# Substitutions in a nanobody directed at a PadR family regulator

The starting design is a nanobody (VHH) with no reliably predicted placement on its target, a PadR family transcriptional regulator from Actinomycetes. All structures and binding verdicts here come from prediction, and no experiment supports them.

Target sequence: MQGIVQHMADGSVATQLRKGVLGPAVLALLEQRERYGLEIVRELSDAGLVASEGTVYPLLTRLQDAGRVASDWVIADGARPRRFYRLTPAGRAELAAFRAEWPVFARAVHGILDPERH

Starting nanobody: EVQLLESGGGEVQPGGSLRLSCAASGFTFSSYAMSWYRQAPGKQREWVSHIDEKGTTAYAESVKGRFTISRDNAKNTLYLQMSSLRAEDTAVYYCARMNYDDGEDDDVWGQGTLVTVKP

Structure prediction before any mutation:
């Protein structure tokens, strides 16, 4: 019981905040260079945005289904294939739109949360 | 529990055909890339073919044009259609669910099915 309550409390607000930004964050990482999935997991976790592979890989699938990222299986002789991800033109456009909207969105939210500072 | 069960192996003459099946359970089959591997006696296990979540396929050069990988997501089943079989195709064939990352240690493996191509 204790662990269940603690897990819900630790993740509830942060999880909801991440839902809107993880996609754009992945796109931004792939704008820099193509990456394999474990690199993306590590970089997002190091930034404090993601705790697990269980979050990032379903997101990559959704972004690929939406045409925002693509992946290629790299095949070497006798070796297990490895999947690398890259940004598509549609993904680049979505990232640019996010960059344009984010300051406006953030200012609006701040204005409501802290009206004495707008 | 994640489980993979291969079937369809057996003895076949050179030039013959076999279809291998791999029944999957315990996970969302349509969300994973799947592969076939094989291991001949005294040799290292080698990759044969894969099919990703969208149906994109790839083959080892030694089997191109002779083997066809496919999947039926409604039946949670992976297939390998083998044609023009040769003696060097004799091996235990393994079904594998590819982990999303690039680490083989996190893949899930079946028990294997033996294919013997008679001389």
């Amino acid at each position: 019981m204790q662990g269940i309550v603690q897990h819900m409390a630790d993740g509830s607000v942060a999880t909801q905040l991440r839902k809107g930004v993880l996609g754009p964050a992945v796109l931004a990482l792939l704008e820099q260079r193509e990456r394999y999935g474990l690199e993306i997991v590590r970089e997002l976790s190091d930034a404090g945005l993601v705790a697990s592979e269980g979050t990032v890989y379903p997101l990559l699938t959704r972004l690929q289904d939406a045409g925002r990222v693509a992946s290629d299986w790299v095949i070497a002789d006798g070796a297990r294939p490895r999947r690398f991800y890259r940004l598509t033109p549609a993904g680049r456009a979505e990232l640019a739109a996010f960059r344009a909207e984010w300051p406006v969105f953030a200012r609006a939210v701040h204005g409501i949360l802290d009206p004495e500072r707008h | 529990e994640v489980q993979l069960l291969e079937s369809g192996g057996g003895e076949v003459q050179p030039g013959g055909s076999l279809r291998l099946s791999c029944a999957a359970s315990g996970f969302t089959f349509s969300s994973y890339a799947m592969s076939w591997y094989r291991q001949a006696p005294g040799k290292q296990r080698e990759w044969v073919s894969h099919i990703d979540e969208k149906g994109t396929t790839a083959y080892a050069e030694s089997v191109k044009g002779r083997f066809t990988i496919s999947r039926d997501n409604a039946k949670n089943t992976l297939y390998l259609q083998m044609s023009s079989l040769r003696a060097e195709d004799t091996a235990v064939y393994y079904c594998a669910r590819m982990n999303y990352d690039d680490g083989e240690d996190d893949d899930v493996w079946g028990q294997g099915t033996l294919v013997t191509v008679k001389p």

Numbering runs sequentially along each chain, without an antibody scheme. Each candidate is made from, and compared with, the best design so far, called the parent sequence. All substitutions lie in the nanobody's recognition loops, CDR1 to CDR3.

## p.His50Ala, p.Asp102Thr and p.Gly103Ala

This candidate removes a ring from CDR2, and a charge and a flexible glycine from CDR3. Without a settled pose, the old residues have no assignable partners. Predicted affinity is about the same, the placement stays uncertain, and the parent sequence is kept.

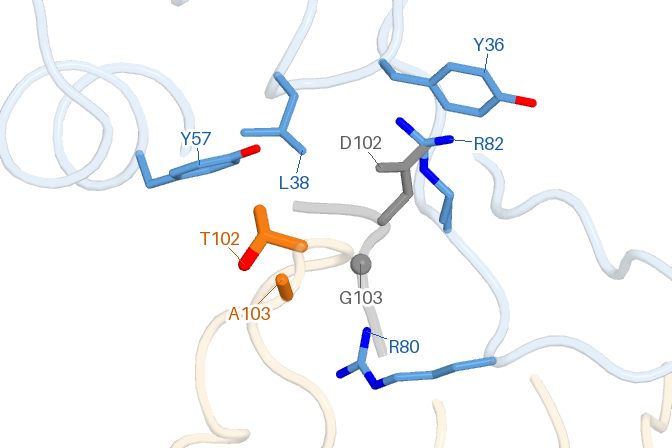
The substitutions p.Asp102Thr and p.Gly103Ala, with old side chains gray, new ones orange, and target Tyr36, Leu38, Tyr57, Arg80 and Arg82 blue. The close-ups each come from a single predicted structure, whose polar contacts are dashed; the text goes by what most predictions agree on, which may be fewer bonds.

## p.Ala33Leu, p.Tyr100Phe and p.Asp107Phe

One CDR1 position and two in CDR3, all with unknown contacts, become more hydrophobic. The combination is predicted to be harmful and is dropped. No dependable structure shows why.

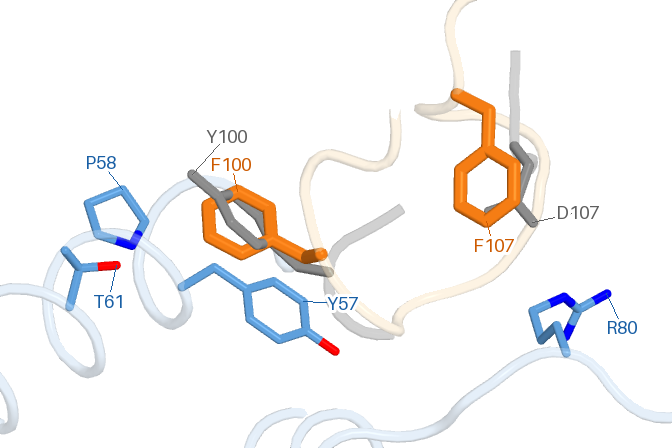
The substitutions p.Tyr100Phe and p.Asp107Phe with target Tyr57, Pro58, Thr61 and Arg80.

## p.Met98Leu and p.Asp102Lys

In CDR3, a branched leucine replaces methionine, and position 102 reverses its charge. The pair is predicted to be harmless, but brings neither a gain nor a clear pose and is not retained.

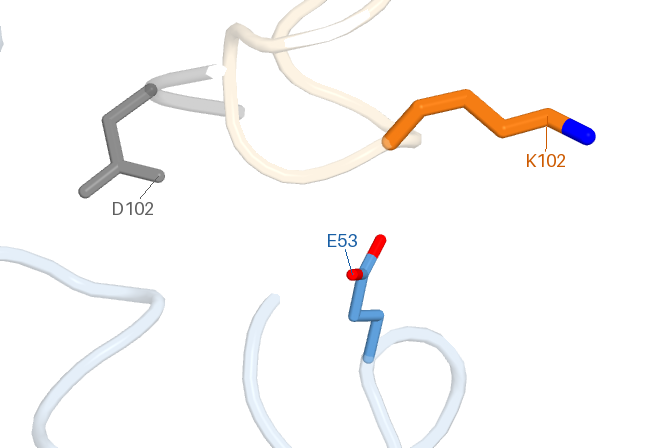
The substitution p.Asp102Lys with target Glu53, the old binder overlaid on the new pose.

## p.Asn99Leu, p.Tyr100Trp and p.Asp102Thr

Three CDR3 residues without known partners give way to less polar ones. By the score, the candidate is level with the parent sequence, which stays.

Binder Trp100 lies against target Tyr57, Leu60 and Tyr85, Thr102 grazes target Arg80, and Leu99 finds no consistent partner. Placing a large ring against the target evidently does not guarantee a gain.

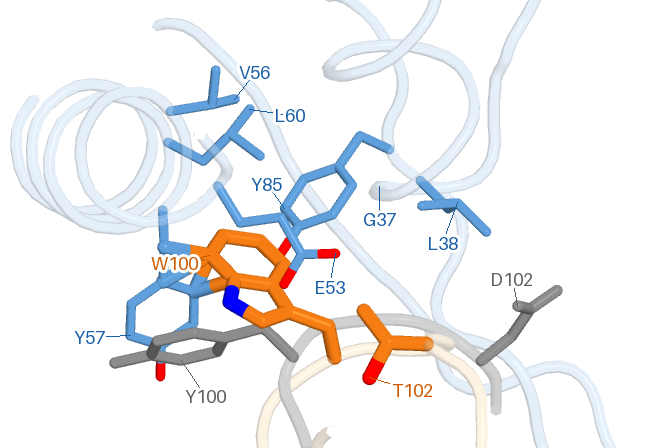
The substitutions p.Tyr100Trp and p.Asp102Thr with target residues including Tyr57, Leu60 and Tyr85.

## p.Asp101Ile, p.Asp102Tyr and p.Glu104Ile

Bulky, uncharged side chains replace three CDR3 acids whose contacts are undefined. Predicted affinity is lower, and the candidate is discarded. Its pose is too uncertain to explain the loss.

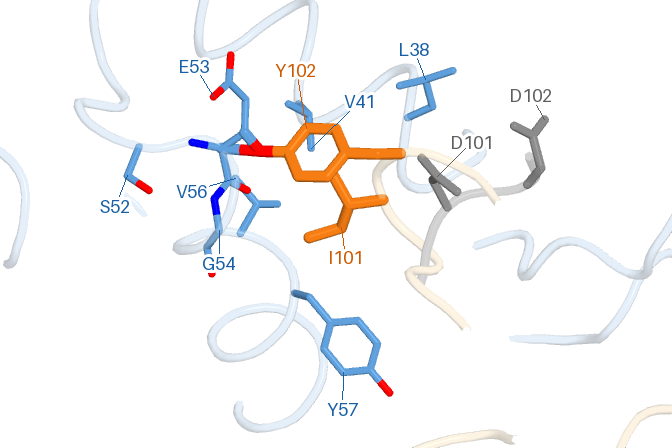
The substitutions p.Asp101Ile and p.Asp102Tyr with target residues including Leu38, Glu53 and Tyr57.

## p.Glu53Gln, p.Tyr100Phe and p.Asp107Lys

The binder's Glu53 in CDR2 becomes neutral, while CDR3 loses a hydroxyl and trades an acid for a base. Predicted affinity hardly moves. The placement remains unresolved and the parent sequence stands.

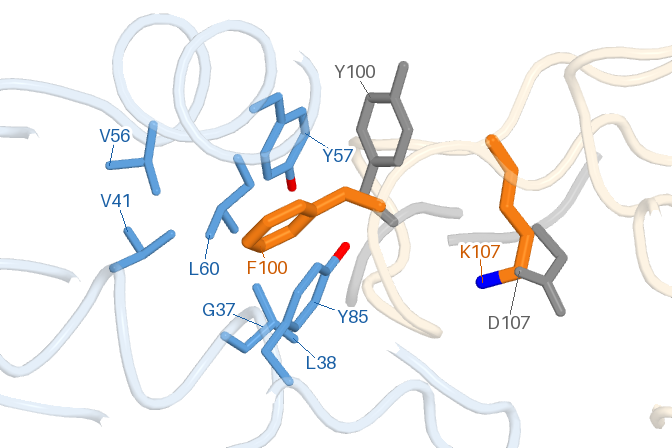
The substitutions p.Tyr100Phe and p.Asp107Lys with target residues including Leu38, Tyr57 and Tyr85.

## p.His50Tyr, p.Asp52Leu and p.Glu104Asn

Here CDR2 gains a larger ring, and CDR2 and CDR3 each lose an acid. The candidate is inferior by the score and is set aside, with no trustworthy contacts to suggest a cause.

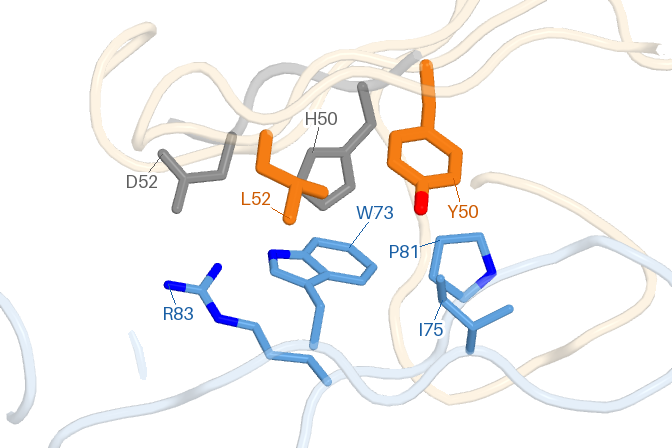
The substitutions p.His50Tyr and p.Asp52Leu with target Trp73, Ile75, Pro81 and Arg83.

## p.Asp101Ile

This CDR3 substitution, seen earlier in combination, now appears alone. It is predicted to be harmless, leaves the pose unsettled and is not adopted. The earlier loss therefore probably involves p.Asp102Tyr, p.Glu104Ile or the combination.

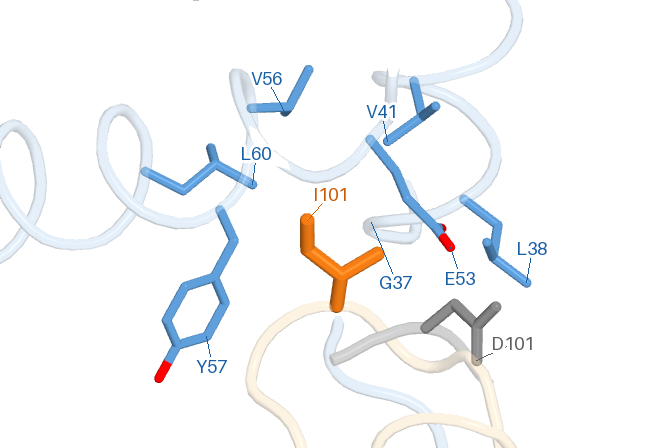
The substitution p.Asp101Ile with target residues including Leu38, Val56, Tyr57 and Leu60.

## p.Met98Phe, p.Asn99Asp and p.Gly103Thr

CDR3 receives a ring, an acid and a branched side chain at positions with no established partners. Together they are predicted to be harmful and are left behind. The uncertain model offers no explanation.

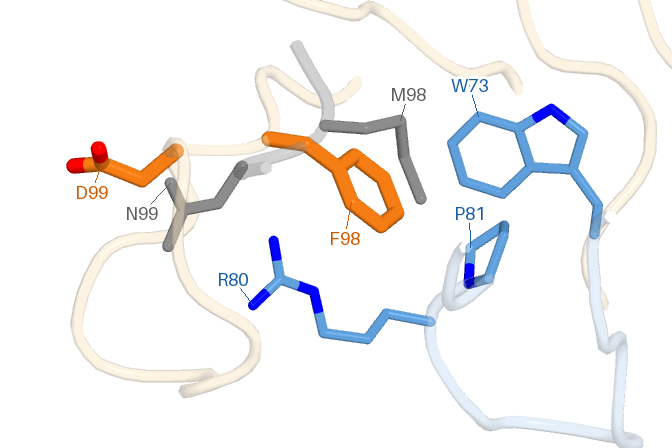
The substitutions p.Met98Phe and p.Asn99Asp with target Trp73, Arg80 and Pro81.

## p.Tyr100Asp

A short acid replaces the CDR3 tyrosine, whose contacts are unknown. The modelled interface improves, and this candidate becomes the parent sequence.

The nanobody now has a defined pose. Its Asp100 rests against Tyr57 on a target helix and forms a salt bridge with Arg83 on a target strand. Charge pairing is the likely reason, since phenylalanine and tryptophan cannot supply it and bring no gain in their combinations.

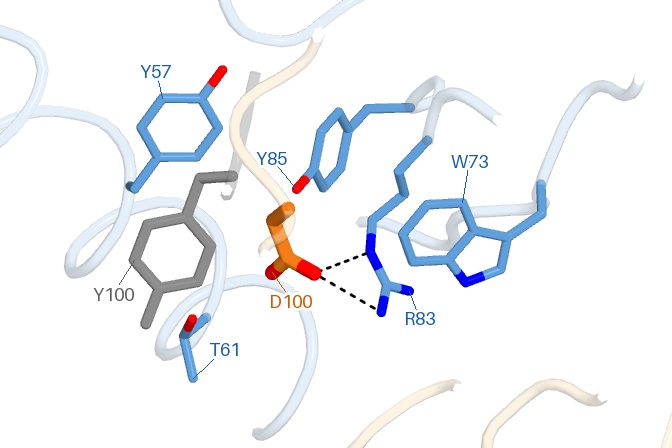
The substitution p.Tyr100Asp with target Tyr57, Thr61, Trp73, Arg83 and Tyr85.

## p.Asp101Glu and p.Asp102Ser

In CDR3, Asp101 touches target Tyr57 near the like-charged target Glu53, while Asp102 meets target Leu38 and forms a salt bridge with target Arg82. Lengthening the first acid and removing the second leaves predicted affinity about unchanged, so the parent sequence stays.

Binder Glu101 keeps the same neighbours. Ser102 loses the bridge but makes a backbone hydrogen bond with target Arg80. Binder Asp100 and Glu104 also gain packing against target Trp73 and Arg80, respectively, and these additions may offset the loss.

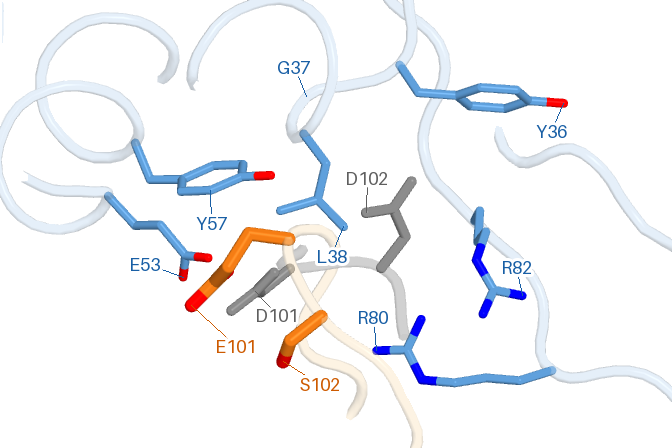
The substitutions p.Asp101Glu and p.Asp102Ser with target residues including Glu53, Tyr57, Arg80 and Arg82.

## p.Glu53Asn, p.Asp101Ser and p.Glu104Ala

Three binder acids are removed: Glu53, which pairs with target Arg83; Asp101, beside target Tyr57 and Glu53; and Glu104, which brushes target Arg80. Predicted affinity is far lower, and the candidate is dropped.

The defined pose disappears. Losing a salt bridge to target Arg83 is a plausible cause, although the three effects cannot be separated.

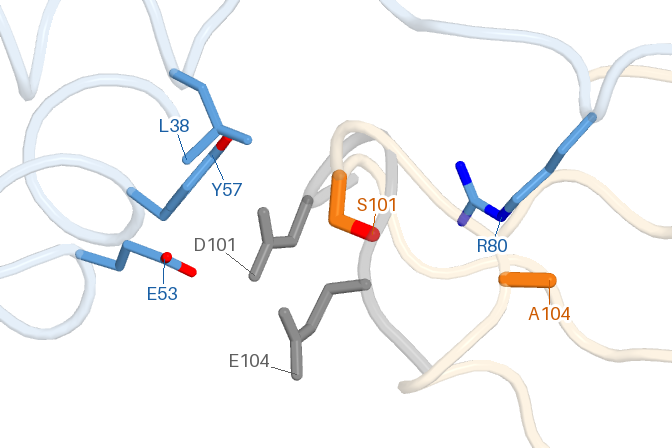
The substitutions p.Asp101Ser and p.Glu104Ala, overlaid on the earlier pose, with target Leu38, Glu53, Tyr57 and Arg80.

## p.Ala58Phe and p.Gly103Thr

Ala58 in CDR2 touches target Ile75, and Gly103 in CDR3 only skims target Arg80. With both enlarged, the candidate is superior by the score, and both substitutions are carried forward.

Binder Phe58 reaches target Trp73 as well as Ile75, whereas Thr103 remains marginal. Fuller coverage of this hydrophobic patch may explain the gain, though neither substitution is tested alone.

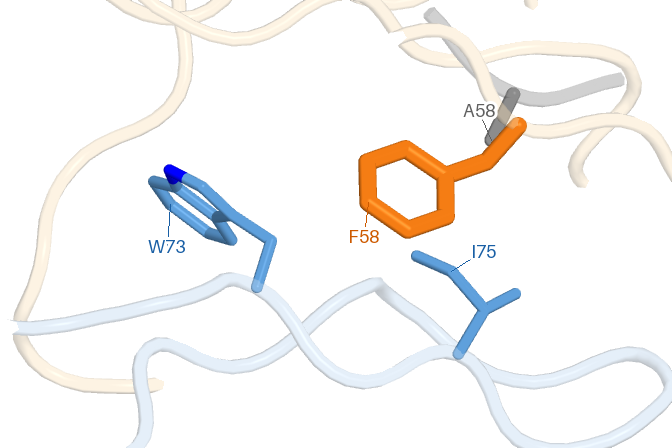
The substitution p.Ala58Phe with target Trp73 and Ile75.

## p.Glu53Ser, p.Asp100Ile and p.Asp101Ser

Binder Glu53 and Asp100 both pair with target Arg83, and the former also hydrogen-bonds to target Trp73. Binder Asp100 and Asp101 lie against target Tyr57. When all three lose their charge, the modelled interface deteriorates sharply, and the parent sequence is kept.

No reliable pose survives, which again suggests that target Arg83 needs acidic partners. However, both candidates that lose the pose also carry p.Asp101Ser, so its contribution cannot be excluded.

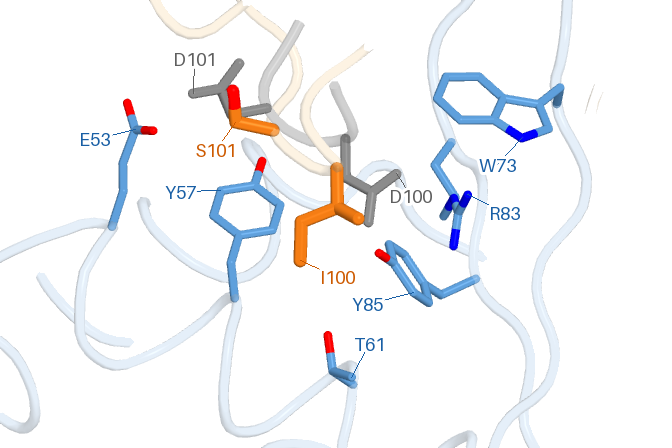
The substitutions p.Asp100Ile and p.Asp101Ser with target residues including Glu53, Tyr57, Trp73 and Arg83.

## p.Asn99Glu, p.Asp101Arg and p.Thr103Ser

In CDR3, Asn99 makes a backbone hydrogen bond with target Arg80, which Thr103 touches lightly. Asp101 still sits against target Tyr57, close to the negative target Glu53. Predicted affinity is higher with these substitutions, and all three enter the parent sequence.

Binder Arg101 keeps the tyrosine contact, forms a salt bridge with target Glu53 and adds a backbone hydrogen bond to target Arg80. Glu99 and Ser103 repeat their predecessors' contacts. Turning repulsion into attraction is the likeliest explanation, though the arginine is not tested alone.

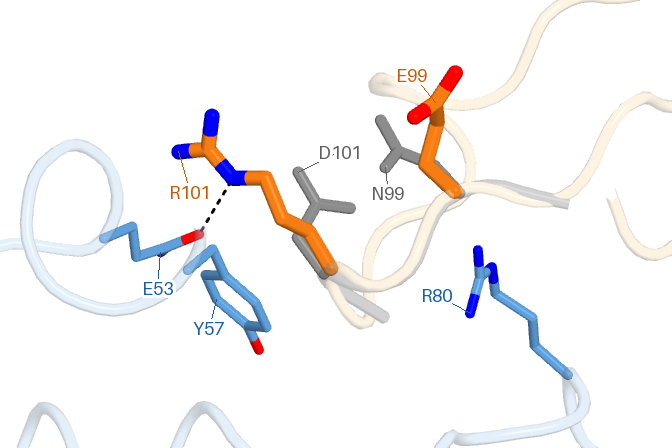
The substitutions p.Asp101Arg and p.Asn99Glu with target Glu53, Tyr57 and Arg80.

## p.Ala33Pro and p.Asp102Arg

Ala33 in CDR1 contacts target Trp73, while Asp102 in CDR3 meets target Leu38 and pairs with target Arg82. Replacing them is predicted to be very harmful, and neither substitution is kept.

Binder Pro33 still touches the tryptophan, but Arg102 loses the bridge and only grazes target Leu38, Glu53 and Tyr57. Binder Glu53 loses its hydrogen bond to target Trp73, and binder Met98 leaves target Trp73 and Pro81. New contacts from binder Asp52 and Asp100 apparently do not compensate. Since serine at 102 is tolerated in an earlier candidate, the missing bridge alone seems an insufficient cause. Repulsion from target Arg82, proline's rigidity, or both may disturb the fit.

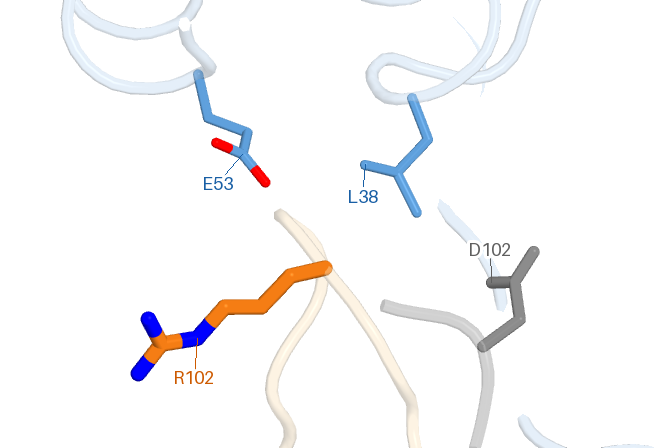
The substitution p.Asp102Arg with target Leu38 and Glu53, the old binder overlaid on the new pose.

## The resulting design and what the target favors

The best design carries p.Ala58Phe, p.Asn99Glu, p.Tyr100Asp, p.Asp101Arg and p.Gly103Ser. It is far superior to the start by the score, and its interface is predicted with moderate confidence.

Final nanobody: EVQLLESGGGEVQPGGSLRLSCAASGFTFSSYAMSWYRQAPGKQREWVSHIDEKGTTFYAESVKGRFTISRDNAKNTLYLQMSSLRAEDTAVYYCARMEDRDSEDDDVWGQGTLVTVKP

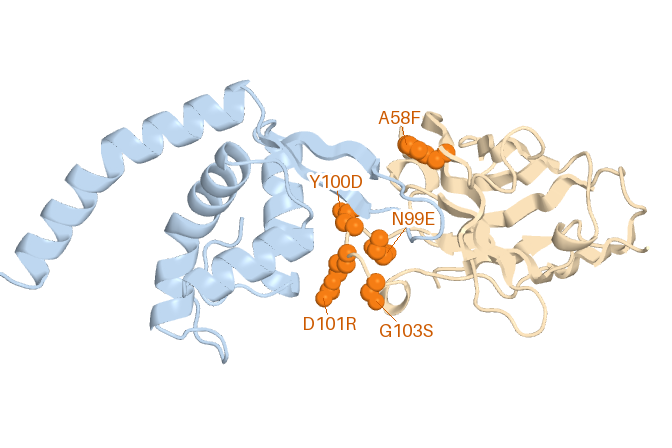
The whole final complex, with the target pale blue, the binder pale orange and side chains that differ from the start as orange spheres.

The predictions favor precisely placed charges beside a hydrophobic patch. The clearest preference is a short acid at binder position 100, joining binder Glu53 around target Arg83. Arginine at binder 101 appears to suit target Glu53. Binder Asp102 pairs with target Arg82, though serine seems tolerable there. Target Arg80, in a loop, takes backbone hydrogen bonds from binder positions 99 and 101 and a salt bridge from binder Asp107.

The patch formed by target Trp73, Ile75 and Pro81 is covered mainly by binder Ala33, framework Trp47, His50, Phe58 and Met98, and an aromatic ring at 58 appears useful. Although the evidence comes from combined substitutions, the predictions disfavor stripping the acids around target Arg83, pairing proline at binder 33 with arginine at 102, and replacing CDR3 charges wholesale with hydrophobic bulk.